A glutamate juts from a helix of the target, a DUF2622 domain-containing protein from Enterobacterales, offering its negative charge beside a strip of hydrophobic side chains. The binder facing it is a nanobody (VHH) of 120 residues. Every structure and every verdict on binding here comes from computation, with no experimental measurement behind it.

Target sequence: MPEFTVRVELSDPENADYVLLTQKMEKEGFKKEINGLKGKYILPLAEFNYHTETKGHKEVIELAFSIAEKITLNPAILVTEVKNRAWKGLERL

Starting nanobody: DVQLVESGGGLVQPGGSLRLSCAASGDTSTILFMGWYRQAPGKQRELVATIWVGGTTNYADSVKGRFTISRDNAKNTVYLQMNSLRPEDTAVYYCNARAVANPYTLEDYWGQGTLVTVSS

Backbone model:
């Protein structure tokens, strides 16, 4: 199953509502957590995980952009299709 | 700042039920998720259940199917319904909230804890 890391940077940090972003992204199937050996870990504030059987990276970025642009002007979004990931310093759930 | 107040702990027989509540106050619009953790004597604090602002829930394997976390957004209150309680569920249960802090970090907030004792 294709898996994507999605980074969404809201352009105005004083008015950036990452709680609202997280709420809206969750409703579209994006998650703030990834599975590790010892449980689930919390992604950095601007990052989400996304699983899909039907979408490529171009469709995933359009979906994420449609959510983010309702929150801020000119959000910066990067979508990466995952082959492998590693992390240090993420908080565990 | 976020303040958390737990209630609903007590003594219950095996197989019984309890409902824990955690009311959040203060800067509640910054809360990204809330949850319940527990600590039995001589053991490390462990995750019980969490609920994210968008509704995603997680449960420890040991409680899945027996415990249910829910949230009342109007009251900024999270509930833990605990059914089919076992002696191994005996612990102090702590409410946790993780909130966005300026600029981009999370801060942990903890309640004082409520004791649940499951015993004959």
């Amino acid at each position: 199953m294709p898996e994507f890391t999605v980074r969404v940077e809201l352009s105005d940090p004083e008015n950036a509502d990452y709680v609202l972003l997280t709420q809206k992204m969750e409703k579209e199937g994006f998650k703030k957590e990834i599975n590790g050996l010892k449980g689930k870990y919390i992604l950095p504030l601007a990052e989400f995980n996304y699983h899909t059987e039907t979408k490529g990276h171009k469709e995933v970025i359009e979906l994420a952009f449609s959510i983010a642009e309702k929150i801020t002007l000119n959000p910066a979004i990067l979508v990466t299709e995952v082959k492998n990931r590693a992390w240090k310093g993420l908080e565990r759930l | 700042d976020v303040q958390l107040v737990e209630s609903g702990g007590g003594l219950v027989q095996p197989g019984g039920s309890l409902r824990l509540s955690c009311a959040a106050s203060g800067d509640t619009s910054t809360i990204l998720f809330m949850g319940w953790y527990r600590q039995a004597p001589g053991k490390q604090r462990e995750l019980v259940a969490t609920i994210w602002v968008g509704g995603t829930t997680n449960y420890a394997d040991s409680v899945k199917g027996r415990f249910t976390i829910s949230r009342d957004n109007a009251k900024n209150t999270v509930y833990l319904q605990m059914n089919s309680l076992r002696p191994e569920d005996t612990a102090v249960y702590y409410c946790n909230a993780r909130a966005v802090a300026n600029p981009y970090t999370l801060e942990d907030y903890w309640g004082q804890g409520t004791l649940v004792t499951v015993s004959s």

Both chains are numbered sequentially, without an antibody numbering scheme. The glutamate is the target's Glu26, which shares its helix with Val19, Thr22 and Gln23. Strands supply Glu33, Lys40 and Ile42, and loops add Lys31, Lys32, Leu45, Glu91 and Leu93. Each round tests a mutation in the template, meaning the best design so far, which at first is the starting nanobody.

The binder's Val53, in CDR2, rests against Val19, Thr22 and Gln23 on the target helix. Is binding predicted to be better with V53P?

No, worse. Proline keeps Thr22 and Gln23 but lets go of Val19, while the binder's Gly55 gains a backbone hydrogen bond to the target's Glu26. Proline's ring restricts the backbone and removes an amide hydrogen, which may suit this loop poorly.

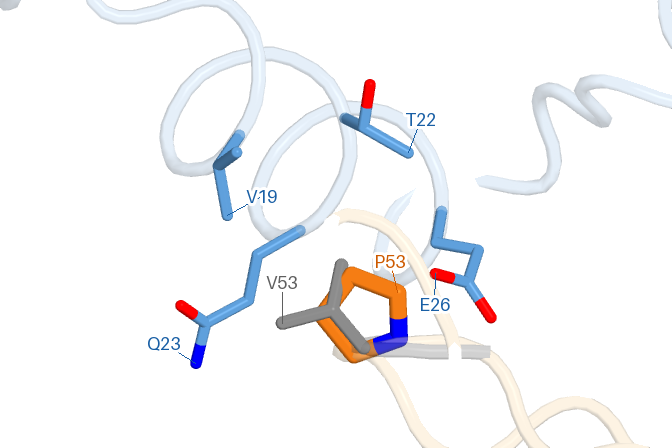
V53P beside the target's Val19, Thr22, Gln23 and Glu26, with the old side chain in gray, the new one in orange and target residues in blue. Only one of the repeated predictions is pictured each time, with dashes for its possible hydrogen bonds; a bond that most other predictions lack is treated as absent in the text.

Trp52, also in CDR2, lies against the target's Glu26, Lys32 and Ile42 and hydrogen-bonds to Glu33. Does W52Y make a better, worse or equivalent binder in the predictions?

A worse one. Tyrosine retains Glu26, Lys32 and the bond to Glu33 but no longer reaches Ile42, and the binder's Thr56 loses its bond to the target's Lys31. A smaller ring that still carries a polar tip may give up hydrophobic contact without replacing it.

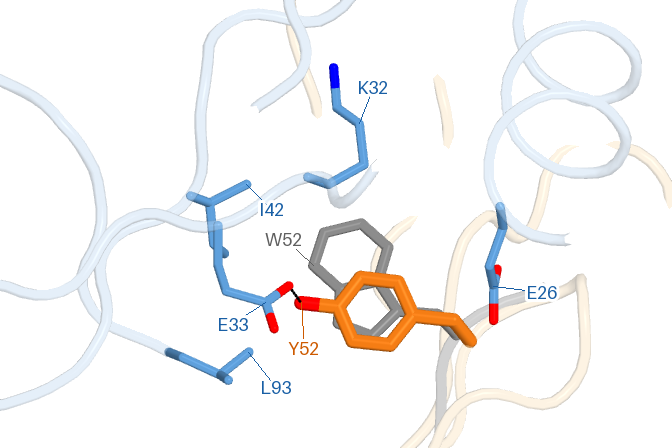
W52Y among the target's Glu26, Lys32, Glu33, Ile42 and Leu93.

Asn58 of CDR2 hydrogen-bonds to the target's Glu33 and Lys40 and leans on Lys40 and Leu93. Is N58S a predicted upgrade or downgrade?

Neither; a sideways move. Serine still bonds to Glu33 and touches Lys40, though the bond to Lys40 and the contact with Leu93 go. A small hydroxyl seems an adequate partner here. The template keeps asparagine.

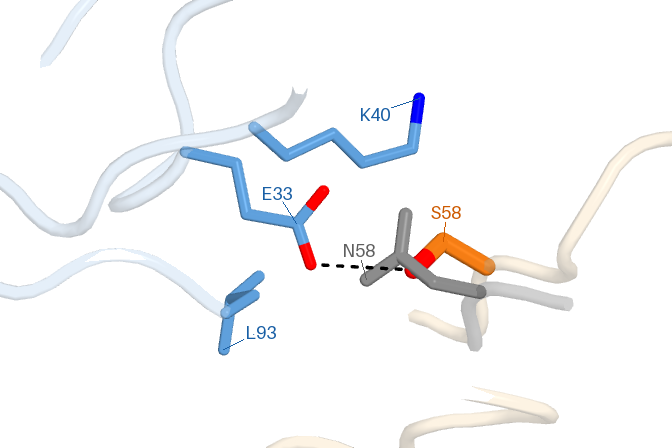
N58S with the target's Glu33, Lys40 and Leu93.

The binder's Val53 is still in place against the target's Val19, Thr22 and Gln23. Does V53I help or hurt predicted binding?

Neither. Isoleucine holds Thr22 and Gln23 and, like proline, loses Val19, so that loss alone is unlikely to explain proline's result. A branched hydrophobic side chain that leaves the backbone chemistry intact appears sufficient. Valine stays.

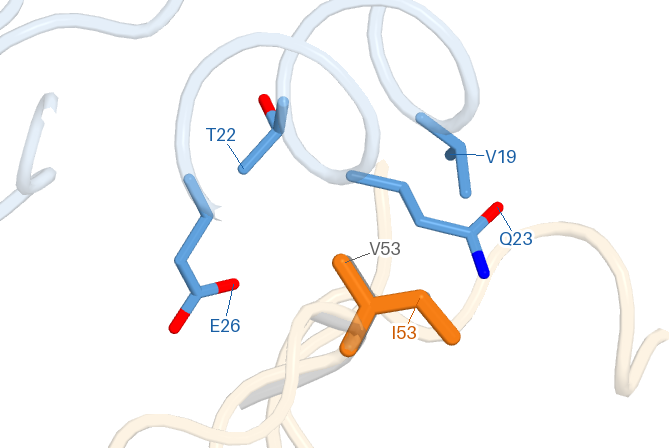
V53I next to the target's Val19, Thr22, Gln23 and Glu26.

Gly54 of CDR2 makes a backbone hydrogen bond to the target's Glu26. Is the nanobody expected to bind better with G54K?

No, far worse. The variant cannot be placed on the target with any confidence, so there are no new contacts to read. Lysine might look like a natural partner for glutamate, but the loop probably needs glycine's small size or its freedom to adopt unusual backbone angles.

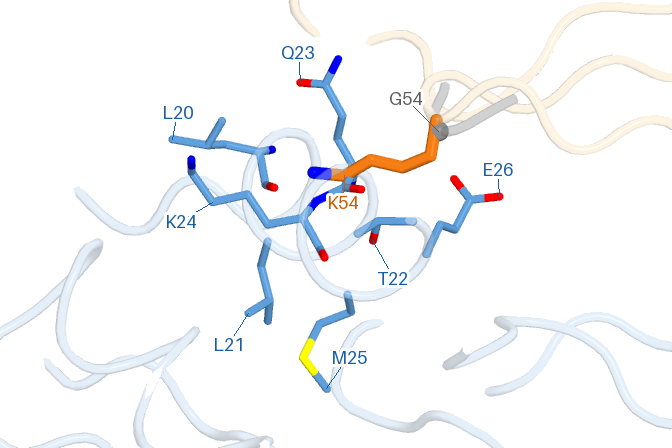
G54K laid onto the earlier design's pose, beside the target's residues Leu20 through Glu26.

Thr56 of CDR2 hydrogen-bonds to the target's Glu26 and Lys31. How does T56I compare in modelled binding: better, worse or equivalent?

Equivalent. Isoleucine lies against the same residues without bonding to them, and the binder's Gly55 picks up a backbone hydrogen bond to Glu26. These new contacts may offset the missing hydroxyl. The mutation is not kept.

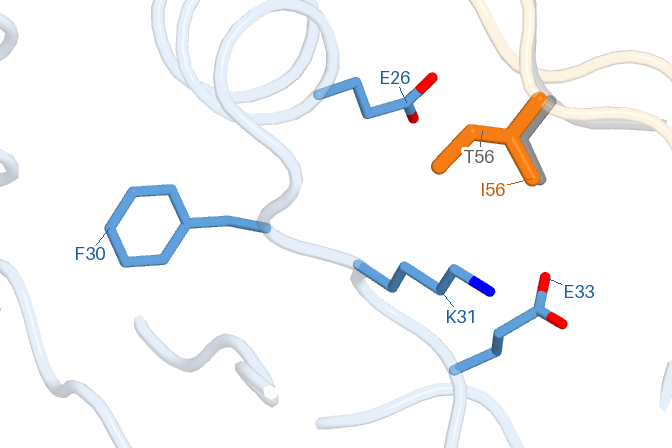
T56I near the target's Glu26, Phe30, Lys31 and Glu33.

Valine has nearly the shape of the binder's Thr56, with a methyl in place of the hydroxyl that serves the target's Glu26 and Lys31. For predicted binding, is T56V a step up or down?

Neither. Valine touches only Glu26, and no compensating bond appears. This suggests that threonine's hydrogen bonds add little net benefit in this template, perhaps because water satisfies those charged groups just as well. Threonine remains.

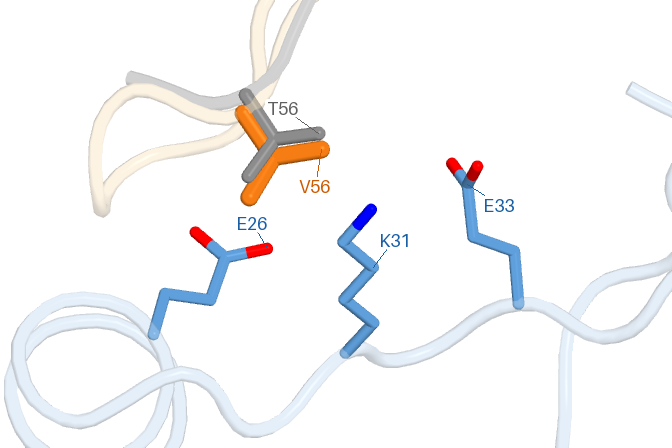
T56V with the target's Glu26, Lys31 and Glu33.

The binder's Trp52 still spans the target's Glu26, Lys32 and Ile42, with its hydrogen bond to Glu33. Does W52F help or hurt in the predictions?

It helps, and W52F enters the template. Phenylalanine keeps Glu26 and Lys32, gives up Ile42 and the Glu33 bond, and reaches Leu93. Farther away, the binder's Val100 and Asn102 gain backbone hydrogen bonds to the target's Asn15, which Thr30 also now touches, while Leu32 leaves the target's Val19.

Tyrosine lost Ile42 too, and differs only by a hydroxyl. The likely lesson is that a wholly nonpolar ring settles better here, perhaps letting CDR3 meet the helix, and that the bond to Glu33 is dispensable.

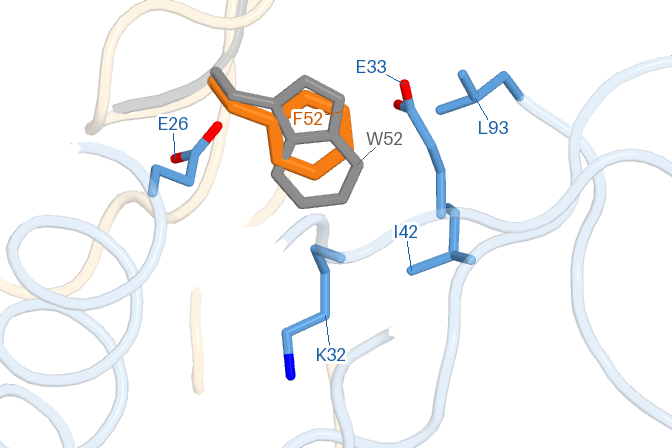
W52F amid the target's Glu26, Lys32, Glu33, Ile42 and Leu93.

Glu107, in CDR3, has no lasting contact with the target. Is binding predicted to improve with the charge reversal E107R?

No, it stays about the same. Arginine finds no steady partner either, and the binder's Val100 slips off the target's Val19. Charge probably matters little this far from the surface, and the template is unchanged.

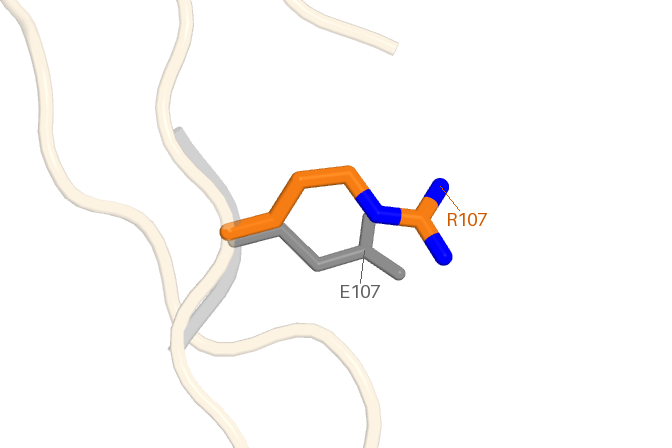
E107R, with no target residue close enough to be drawn.

Tyr104 of CDR3 only grazes the target's Leu45. Is the Y104T variant a better, worse or equivalent binder as modelled?

An equivalent one. Threonine brushes Leu45 just as lightly. The binder's Leu106 loses contact with that leucine and Thr30 parts from the target's Asn15, at no evident cost. The large ring seems to contribute little, though the template retains it.

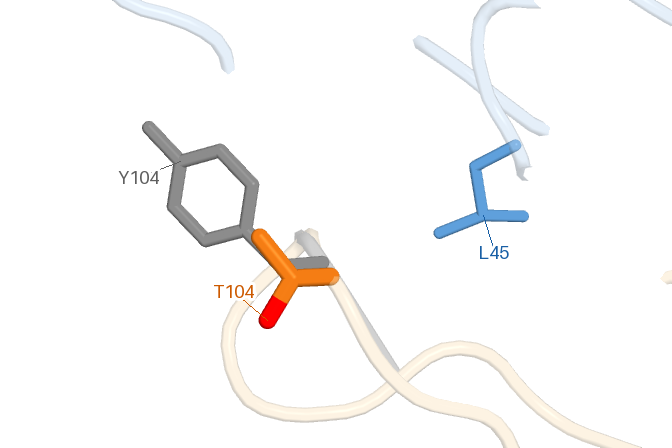
Y104T near the target's Leu45.

Arg98, at the base of CDR3, lies along the target's Ile42 and forms a salt bridge with Glu91. Is R98Y expected to be an upgrade or a downgrade?

A large downgrade. Tyrosine touches Glu91 and hydrogen-bonds to it, but the charge pairing and the Ile42 contact are gone. The binder's Thr56 and Val100 also lose backbone bonds to the target's Glu26 and Asn15, respectively. Arginine probably suits this spot because it combines a long aliphatic stem with a positive tip, which a neutral ring cannot imitate.

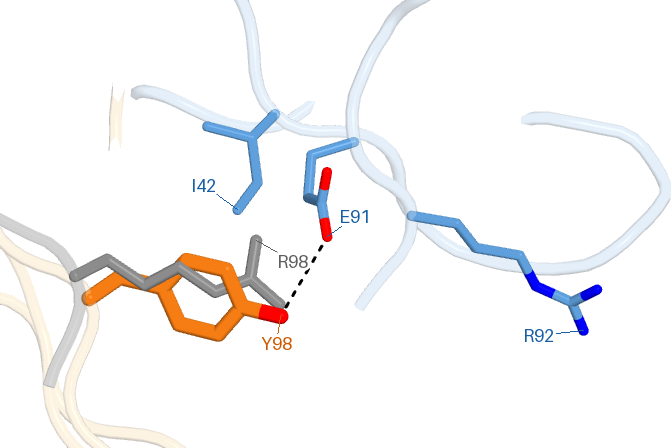
R98Y beside the target's Ile42, Glu91 and Arg92.

Phe33, in CDR1, sits against the target's hydrophobic Ile42 and Leu93. Does F33L help or hurt computed binding?

It helps, and F33L joins W52F in the template. Leucine keeps only Ile42, while the binder's Arg98 now reaches Leu93. Peripheral contacts with the target's Pro13, Asn15 and Leu45, made by Pro103, Thr30 and Leu106 respectively, drop away. The smaller side chain may give arginine room to settle, although the contacts alone do not clearly account for the gain.

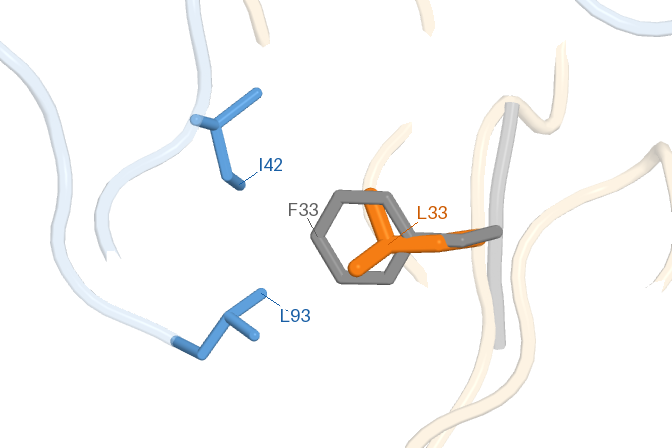
F33L against the target's Ile42 and Leu93.

In this updated template, the binder's Asn58 still bonds to the target's Glu33 and Lys40 and presses on Lys40 and Leu93. Is predicted binding better with N58S in this setting?

No, about the same again. Serine now hydrogen-bonds to both Glu33 and Lys40 but loses the close packing. A small neutral group able to donate and accept hydrogen bonds seems to be enough. Asparagine is retained.

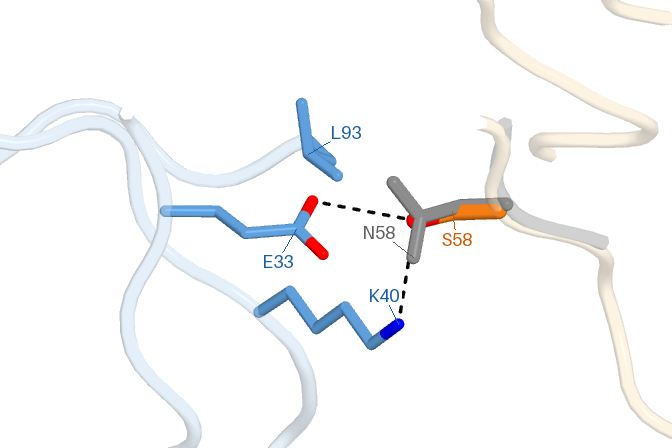
N58S in the updated template, with the target's Glu33, Lys40 and Leu93.

The binder's Gly54 continues to offer its backbone to the target's Glu26. Do the predictions make G54N better, worse or equivalent?

Far worse. As with lysine, no reliable bound arrangement emerges. Asparagine is shorter, uncharged and often able to replace glycine in turns, so its result suggests that there is little room for a side chain this close to the helix.

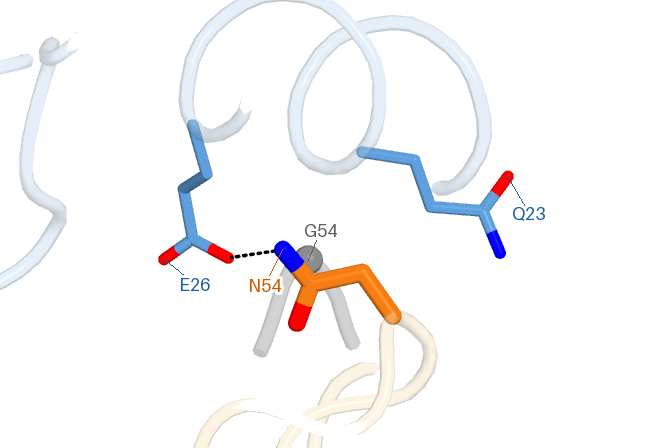
G54N by the target's Gln23 and Glu26.

Thr105 of CDR3 makes only glancing contact with the target's Leu45. Is T105G an upgrade or a downgrade for modelled binding?

Neither; another sideways move. Glycine has no steady contact with the target, and the rest of the interface holds. Like positions 104 and 107, this one appears peripheral. The template keeps threonine.

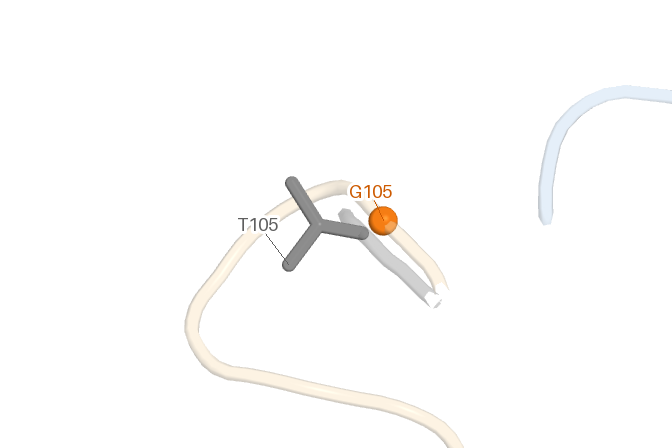
T105G, with no target residue near enough to show.

The binder's Asn58 bridges the target's oppositely charged Glu33 and Lys40 with hydrogen bonds and also touches Leu93. Is N58K predicted to help or hurt?

It hurts badly. Lysine lies against all of these residues and forms a salt bridge with Glu33, but it also brings its positive charge close to Lys40. The original hydrogen bonds disappear, and the binder's Arg98 loses the target's Leu93. Repulsion and added length plausibly outweigh the salt bridge, whereas neutral asparagine and serine can live with both neighbors.

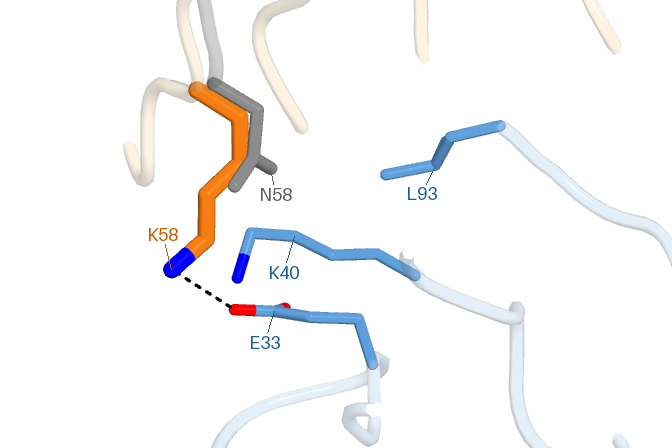
N58K among the target's Glu33, Lys40 and Leu93.

The binder's Phe52 rests on the target's Glu26, Lys32 and Leu93. Is the nanobody predicted to bind better with F52S?

No, worse, so phenylalanine stays. Serine hydrogen-bonds to Glu26 but gives up all of the ring's packing. The binder's Thr56 loses its own bonds to Glu26, and Leu33 comes off the target's Ile42. A small polar group probably leaves empty the space that a nonpolar ring fills, loosening the neighbors too.

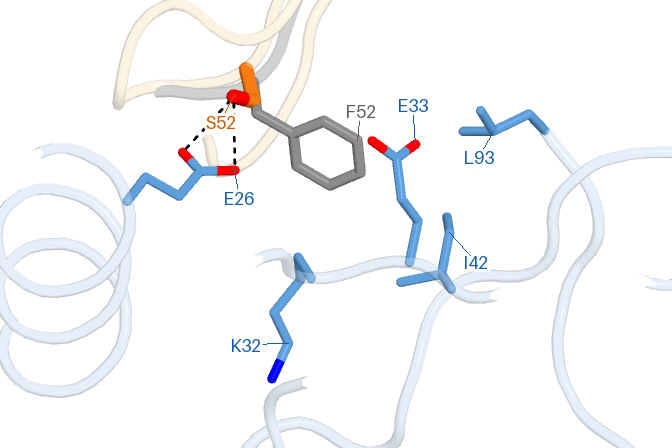
F52S with the target's Glu26, Lys32, Glu33, Ile42 and Leu93.

The best design overall is F33L+W52F. It is predicted to bind far better than the starting nanobody, and its interface is modelled with confidence.

Final nanobody: DVQLVESGGGLVQPGGSLRLSCAASGDTSTILLMGWYRQAPGKQRELVATIFVGGTTNYADSVKGRFTISRDNAKNTVYLQMNSLRPEDTAVYYCNARAVANPYTLEDYWGQGTLVTVSS

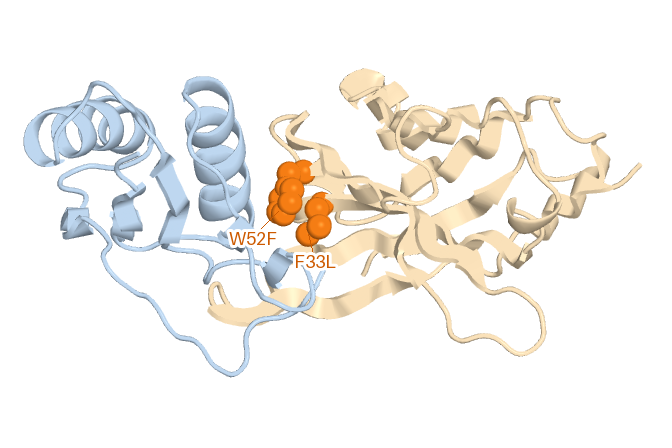
The whole final complex, with the target in pale blue, the binder in pale orange and the side chains changed by F33L+W52F as orange spheres.

What does this target want from a binder? The predictions favor moderately sized nonpolar side chains around its Ile42 and Leu93: leucine over phenylalanine at binder position 33, and phenylalanine over tryptophan, tyrosine or serine at 52. They favor arginine at 98, which covers that same patch and pairs with the target's Glu91. Along the target helix, they favor valine or isoleucine at 53 and glycine at 54, whose backbone meets Glu26. At 58, facing the target's Glu33 and Lys40, they favor a small neutral hydrogen-bonding residue such as asparagine or serine.

Position 56 accepts threonine, valine or isoleucine in the starting design, and the mutations tried at 104, 105 and 107 make little predicted difference. The changes to avoid are proline at 53, lysine or asparagine in place of Gly54, a positive charge at 58, and a neutral ring in place of Arg98. A new hydrogen bond or salt bridge is no guarantee of better predicted binding here when it costs hydrophobic packing or brings like charges together.